# A nanobody against ferrous iron transport protein A

The target, bacterial ferrous iron transport protein A: MSRYRYFPLISAPPERKLRIVEVLGGHGLRKRLFDLGFHKGDEIILDARGLLRGPILVRSVSSDTVVAIGRGIAQKIMVEIISDEE

The starting nanobody, numbered sequentially rather than by an antibody scheme: QVQLVESGGGLVQAGGSLRLSCAASRSFSDFILVGWYRQAPGKQRELVADILDDGRTHYADSVKGRFTIARDNAKNTAYLQMNSLKPEDTAVYYCNAYDRGSISGSLWGQGTQVTVSS

In silico complex, binder last:
């Protein structure tokens, strides 16, 4: 119902498991993210090391790789918080 | 301009308890997520606990069962109850919050020192 739980990646909580829910922008941006190994539905973690300055550091949950993403691109990647329900 | 102010830190013996508070200068009901991070010297900042606006909580494995997070929207305050403290819990603890409608991202407090002596 509410879209208030979606964050631009640049503003998302660090060190918290996230899921990519939408990429805002054209086909070219989506292809670039696909080539970097990031797709809608992927689980990622925003690394706290890049929190305030410089590129956004994103860790893939599945591969444990870290990729640097420009802040302008990070504004166009929408994520949601994955609940740790148990 | 919104501010988060932490309080309740200090020096405590191992096995002791502390309760951290995080007060906001505006309505807490605007925050979809409020949480606590900590940073020890030479280490990266790590998530300790957070709580969603619907009350669901998340805890780091290292604090599960010992720490409890709560939010009181009527008082614009979040609490971190820390029990059974260990020397490895020693760090600066930072409150942060994520605004429901914010374009500017997260808000961070200035931090409060917690020191657990053996």
């Amino acid at each position: 119902m509410s879209r208030y739980r979606y964050f631009p990646l640049i503003s998302a909580p660090p060190e918290r498991k996230l899921r990519i829910v939408e990429v805002l922008g054209g086909h070219g941006l989506r292809k670039r993210l696909f080539d970097l190994g990031f797709h809608k539905g992927d689980e990622i973690i925003l690394d706290a090391r890049g929190l305030l300055r410089g590129p956004i550091l994103v860790r893939s949950v599945s591969s444990d790789t870290v990729v640097a993403i420009g802040r302008g691109i990070a504004q166009k990647i929408m994520v949601e918080i994955i609940s740790d329900e148990e | 301009q919104v501010q988060l102010v932490e309080s309740g830190g200090g020096l405590v013996q191992a096995g002791g308890s502390l309760r951290l508070s995080c007060a906001a200068s505006r309505s807490f009901s605007d925050f979809i997520l409020v949480g606590w991070y900590r940073q020890a010297p030479g280490k990266q900042r790590e998530l300790v606990a957070d709580i969603l606006d619907d009350g669901r909580t998340h805890y780091a494995d290292s604090v599960k069962g010992r720490f409890t997070i709560a939010r009181d929207n009527a008082k614009n305050t979040a609490y971190l109850q820390m029990n059974s403290l260990k020397p490895e819990d020693t760090a600066v603890y930072y409150c942060n919050a994520y605004d429901r409608g914010s374009i500017s991202g997260s808000l961070w407090g200035q931090g409060t020192q917690v020191t657990v002596s053996s």

All structures and binding effects here were computed, not measured, and may be mistaken.

## 1. H58D + S106P

With H58D + S106P, the nanobody was predicted to bind worse than the starting design, which remained the reference. Its H58, in CDR2, had rested against target R16 and hydrogen-bonded to target D84, while its S106 had no lasting contact. Aspartate could repel D84 and proline could constrain CDR3, but the variant could not be placed reliably.

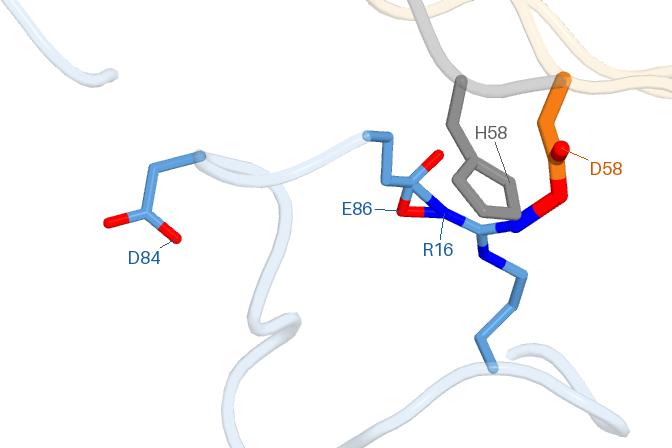
H58D beside target R16, D84 and E86, with the old side chain gray, the new one orange and target residues blue. Throughout, dashed lines are the polar contacts of just the one model drawn; the text follows the consensus of the predictions, so the two can differ.

## 2. I32A + D54E + H58W

Predicted binding was worse for I32A + D54E + H58W, whose position on the target was uncertain. Alanine removed most of a CDR1 side chain that had touched target Y4, R5 and F7. Glutamate lengthened a salt-bridge partner of target R5, and tryptophan added bulk near target R16 and D84. Any of these could have mattered.

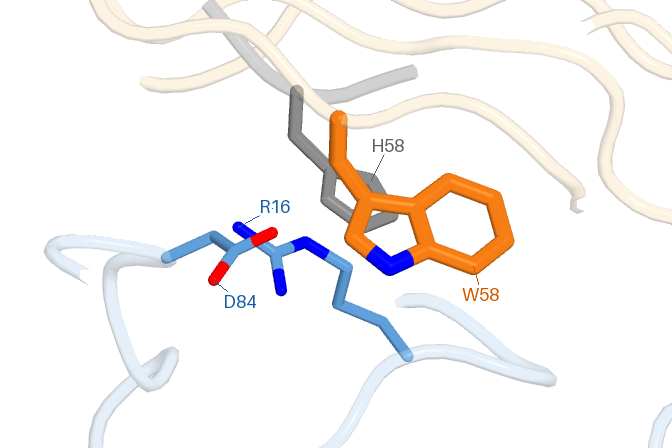
H58W with target R16 and D84.

## 3. L33Y

L33Y was predicted to bind far better and became the reference. In CDR1, leucine had touched only target P13. Tyrosine also reached target F7 and I81 and hydrogen-bonded to the backbone of target S11. Its broad ring probably filled this hydrophobic patch more completely.

The nanobody also shifted. Its D30 gained a salt bridge to target R3, although its R100 approached the same positive residue. Binder Y98 left target A12 and P13, and binder I32 left target Y4.

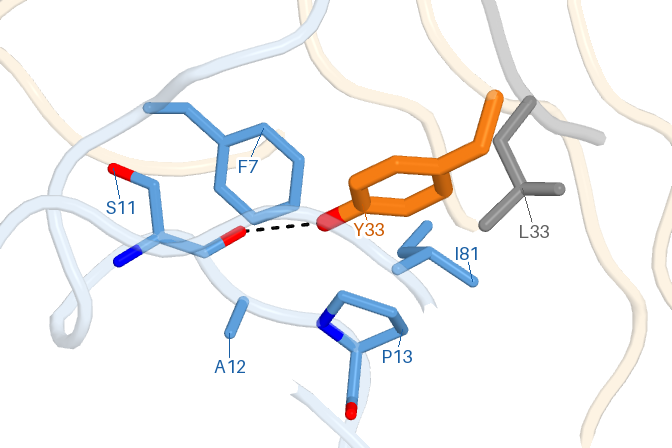
L33Y among target F7, S11, A12, P13 and I81.

## 4. Y33K + D50W + G101I

The combination Y33K + D50W + G101I was predicted to bind far worse and gave no dependable structure. Lysine put a charge at the hydrophobic patch, while tryptophan removed the acid in CDR2 that had paired with target R16. Either seemed a likelier cause than replacing binder G101, which had only grazed target Y4.

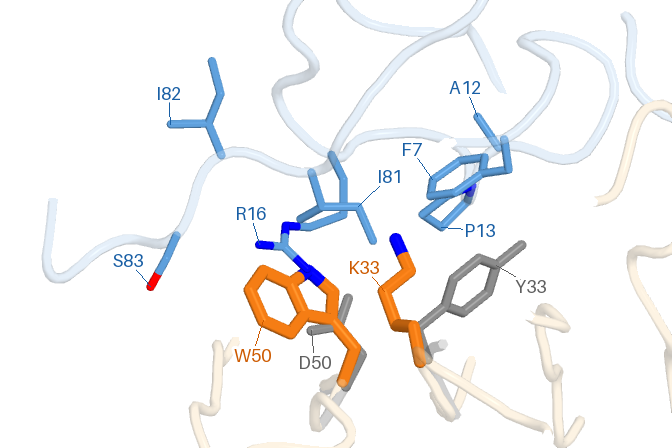
Y33K and D50W laid onto the reference pose, with target F7, P13, R16 and I81 among the residues drawn.

## 5. Y33K + L52I + R56G

Y33K + L52I + R56G was predicted to bind far worse, and its placement was unresolved. Besides losing the tyrosine ring, it reshaped the CDR2 side chain against target I81 and removed an arginine that had touched target S83 and formed a salt bridge with target E86. Sharing Y33K with round 4 made lysine a suspect without isolating it.

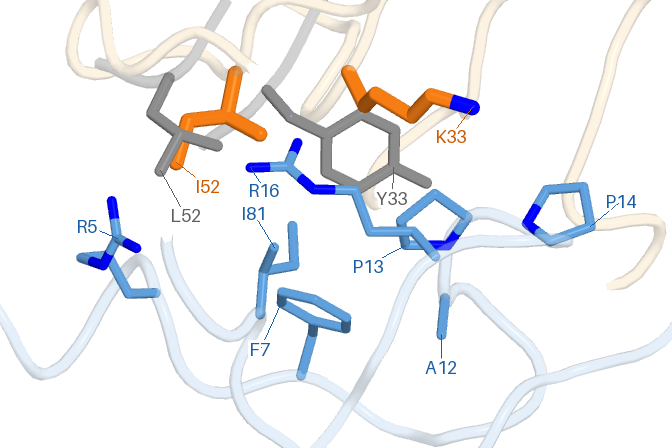
Y33K and L52I near target R5, F7, P13 and I81.

## 6. Y33M + D53S + R56L

For Y33M + D53S + R56L, the prediction was far worse binding, with no trustworthy pose. Methionine was hydrophobic but lacked tyrosine's flat ring and hydroxyl. The other mutations removed the charges behind salt bridges to target R5 and E86, so the loss could not be assigned to position 33 alone.

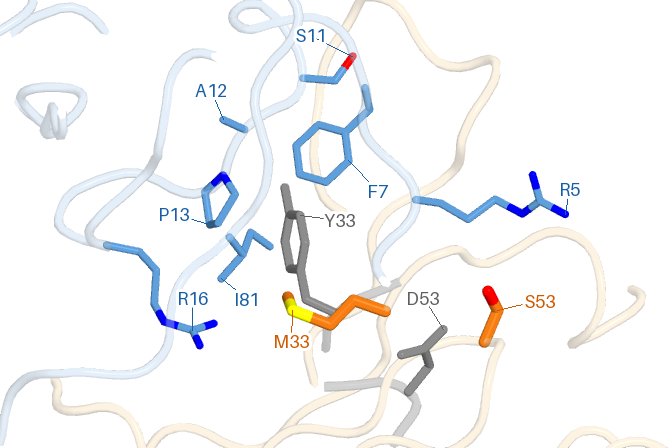
Y33M and D53S near target R5, F7, S11, P13 and I81.

## 7. D50A

D50A alone was predicted to bind far worse. Binder D50 had lain against target R16 and formed a salt bridge with it. Alanine could not supply that charge, and the complex no longer modelled convincingly, suggesting that this pair anchored the interface.

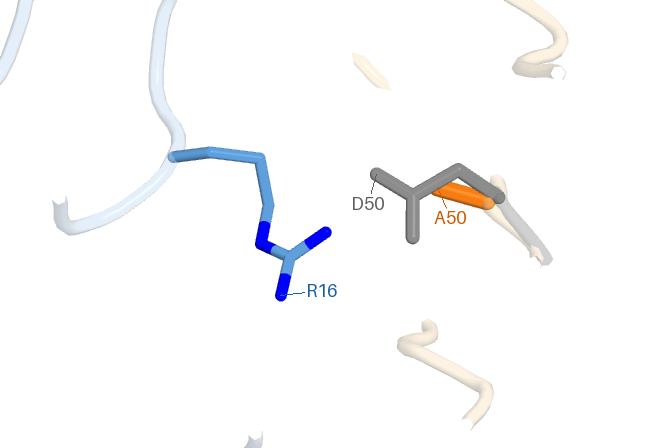
D50A laid onto the reference pose beside target R16.

## 8. S29R + Y98F + G105N

The variant S29R + Y98F + G105N was predicted to bind worse. The backbone hydrogen bond from binder position 29 to target R3 disappeared, as did binder D30's salt bridge, perhaps because the new arginine repelled R3. In CDR3, F98 kept target F7 and S11 and added P8, while N105 only brushed S11. Binder Y33 also lost its hydrogen bond.

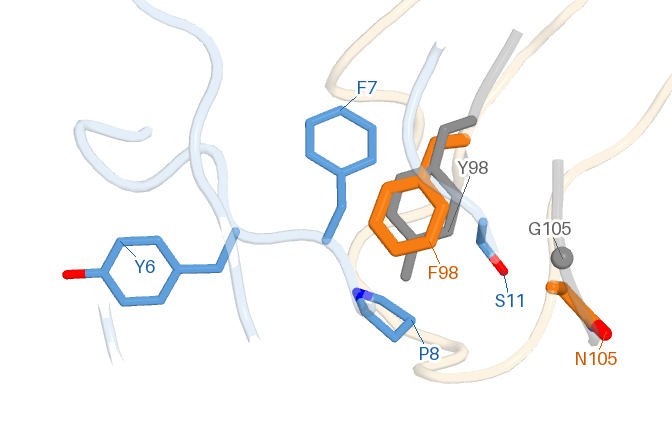
Y98F and G105N with target Y6, F7, P8 and S11.

## 9. D50Y + L52H + Y59R

Far worse binding was predicted for D50Y + L52H + Y59R, which had no clear docking position. As with alanine and tryptophan, tyrosine at 50 left target R16 without its acidic partner, and that may have been enough. Histidine also replaced a hydrophobic contact with target I81, whereas binder Y59 had hardly met target D84.

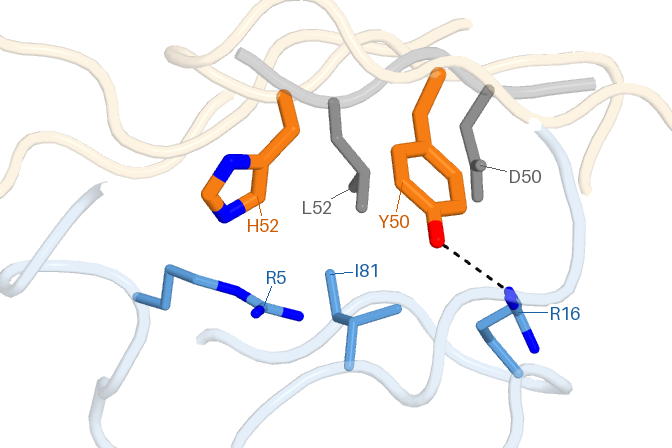
D50Y and L52H with target R5, R16 and I81.

## 10. G101D

G101D was predicted to bind about as well as the reference and was not kept. Glycine had grazed target Y4, and aspartate made no lasting contact. Binder D30's salt bridge to target R3 vanished without evident cost, which argued against that bridge alone explaining round 8.

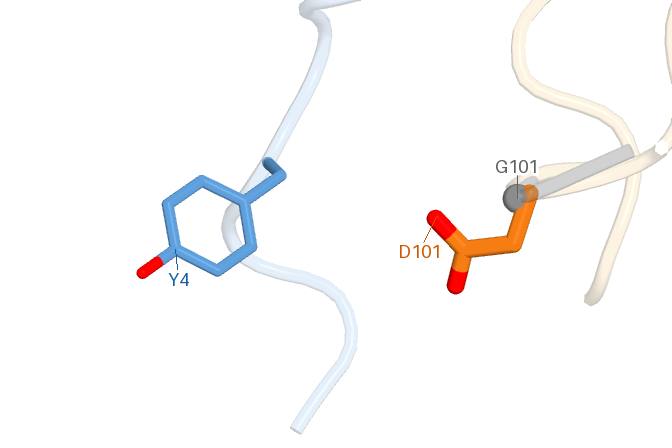
G101D near target Y4.

## 11. F28M + L52E

F28M + L52E was predicted to bind better and became the reference. Binder position 28 made no steady contact before or after. E52 kept leucine's contact with target I81 while adding a salt bridge to target R5 and a hydrogen bond to target S83. Glutamate plausibly suited this mixed site, with a carbon stem for I81 and a charged tip for its neighbours, though it was never tested alone. Binder S106 also came into contact with target S11.

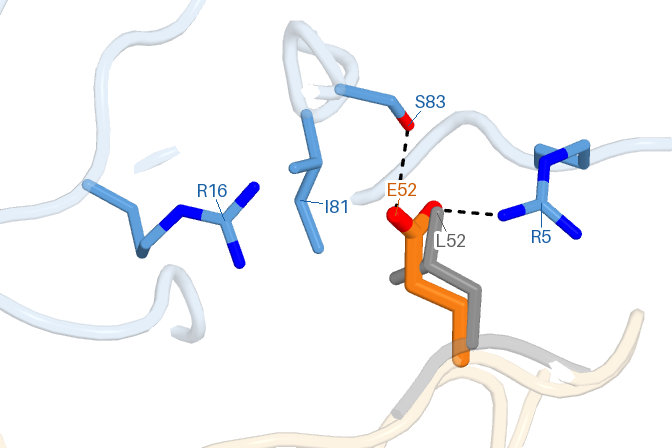
L52E with target R5, R16, I81 and S83.

## 12. I32V + R56E + T57V

I32V + R56E + T57V was predicted to bind far worse, with no settled arrangement. Valine shortened the side chain against target R5 and F7. Glutamate replaced an arginine hydrogen-bonded to target S83, adding negative charge near the target's acidic tail. Binder T57 had made no stable contact, and the separate effects remained unknown.

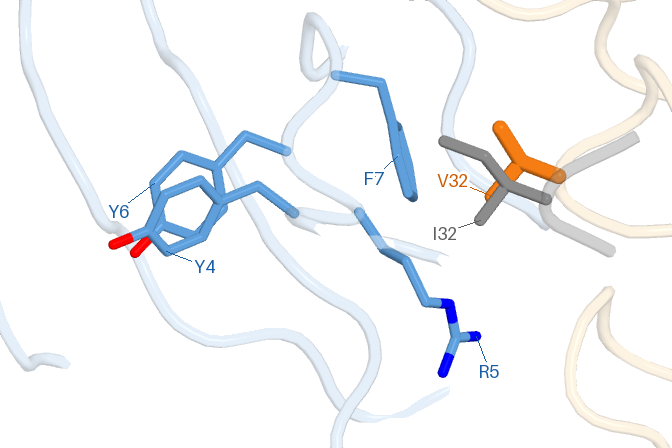
I32V with target Y4, R5, Y6 and F7.

## 13. S106M

On its own, S106M was predicted to bind far worse. The small CDR3 serine had sat against target S11. Methionine might have been hard to accommodate in this version of the loop, but the structure was too uncertain to show a cause.

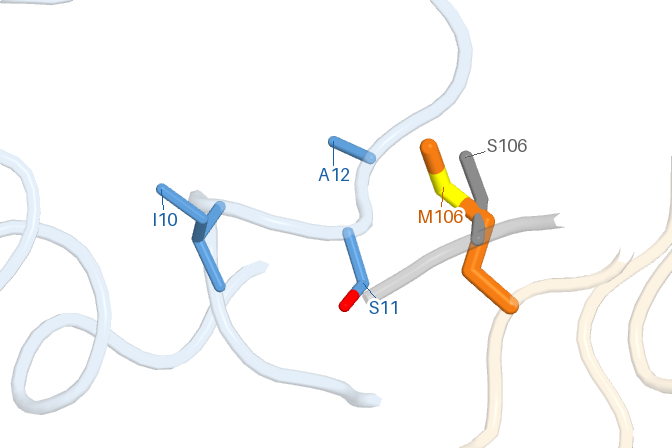
S106M near target I10, S11 and A12.

## 14. F31I + G101D + S106M

Together, F31I + G101D + S106M were predicted to bind better, and this variant became the reference. M106 touched target S11 and extended to the hydrophobic P13, while binder Y33 lost its hydrogen bond. Neither I31 nor D101 held a target contact.

The same methionine had been costly in round 13, and G101D had been neutral on an earlier reference. The accompanying mutations may have reshaped the loops to accommodate M106, but the contacts did not explain the reversal.

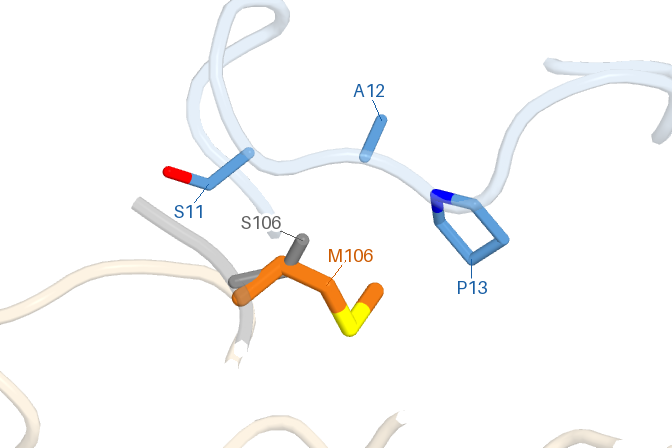
S106M with target S11, A12 and P13.

## 15. T57S + H58A + Y98T

The predictions had T57S + H58A + Y98T binding far worse, without a credible pose. Binder H58 had touched target R16, and binder Y98 had covered target F7 and S11. Replacing both rings with small side chains probably sacrificed packing. Position 57 had offered no steady contact to lose.

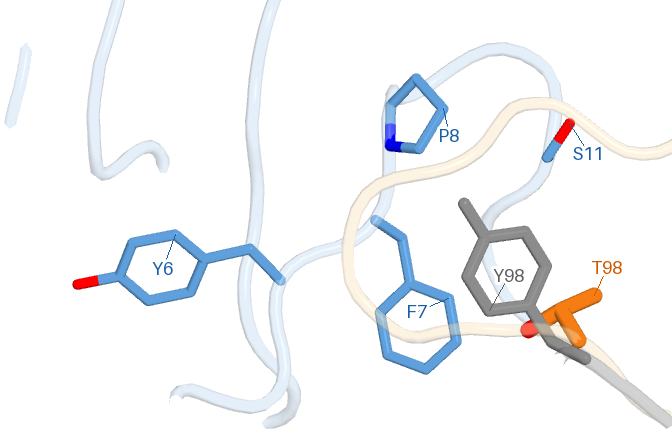
Y98T laid onto the reference pose with target Y6, F7, P8 and S11.

## 16. R56F

R56F was predicted to bind far worse. By then the arginine only skimmed target S83, and phenylalanine found no lasting partner. Framework W108 of the binder also lost contact with target L51. A hydrophobic ring may have been ill suited to the polar tail, but these modest contact changes did not account for so large a drop.

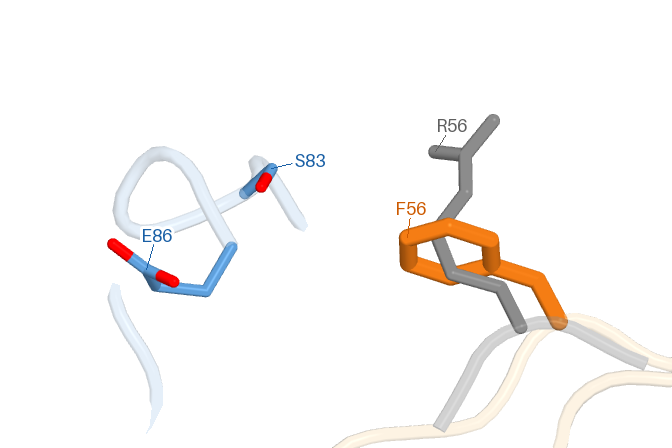
R56F near target S83 and E86.

## 17. R100A + G105L

R100A + G105L was predicted to bind far worse and could not be positioned with confidence. Despite their like charges, binder R100 had leaned on target R3, and it had hydrogen-bonded to the backbone of target Y4. Losing these contacts may have outweighed any relief from repulsion. Alternatively, leucine may have crowded CDR3 where glycine had just grazed target S11.

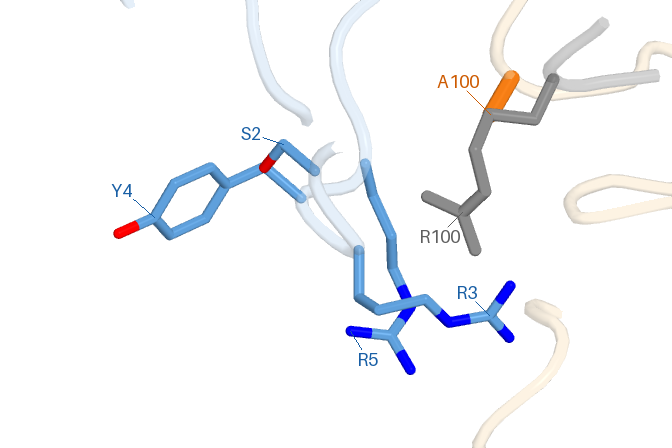
R100A laid onto the reference pose with target S2, R3, Y4 and R5.

## What the predictions favored

The best design came from round 14 and carried F28M + F31I + L33Y + L52E + G101D + S106M. It was predicted to bind far better than the start, with moderate confidence in its interface.

Its sequence: QVQLVESGGGLVQAGGSLRLSCAASRSMSDIIYVGWYRQAPGKQRELVADIEDDGRTHYADSVKGRFTIARDNAKNTAYLQMNSLKPEDTAVYYCNAYDRDSISGMLWGQGTQVTVSS

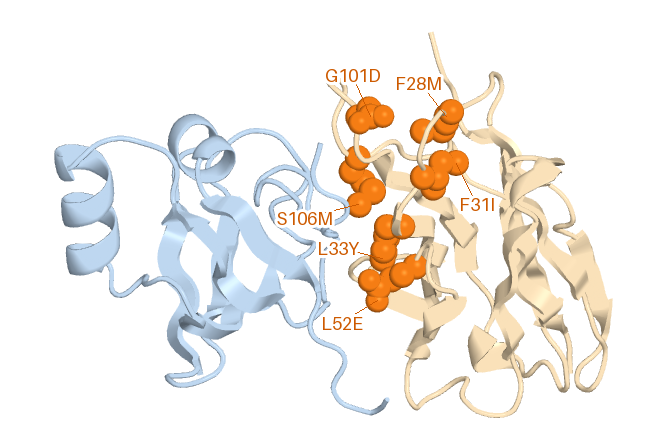
The final complex, with the target pale blue, the binder pale orange and side chains that differ from the start as orange spheres.

The clearest preferences were tyrosine at binder position 33, against target F7, P13 and I81, and aspartate at 50, paired with target R16. The tyrosine's packing persisted when its hydrogen bond did not. Binder I32 and Y98 added hydrophobic cover on target F7, H58 flanked target R16, and framework Y37, Q44, L47 and W108 met target P14, R49, R16 and L51.

The favored design also offered acids to the target's basic N-terminus, with D30 facing R3, and D53 and D54 facing R5. Binder E52 ended with only its contact to target I81, so its salt bridge was not a constant feature. Methionine at 106 was favored only alongside F31I + G101D.

The predictions argued against removing the acid at 50 or placing phenylalanine at 56, where every variant lacking arginine fared far worse. Less directly, since these mutations came in groups, they discouraged replacing Y33 or shrinking binder I32, H58, Y98 and R100.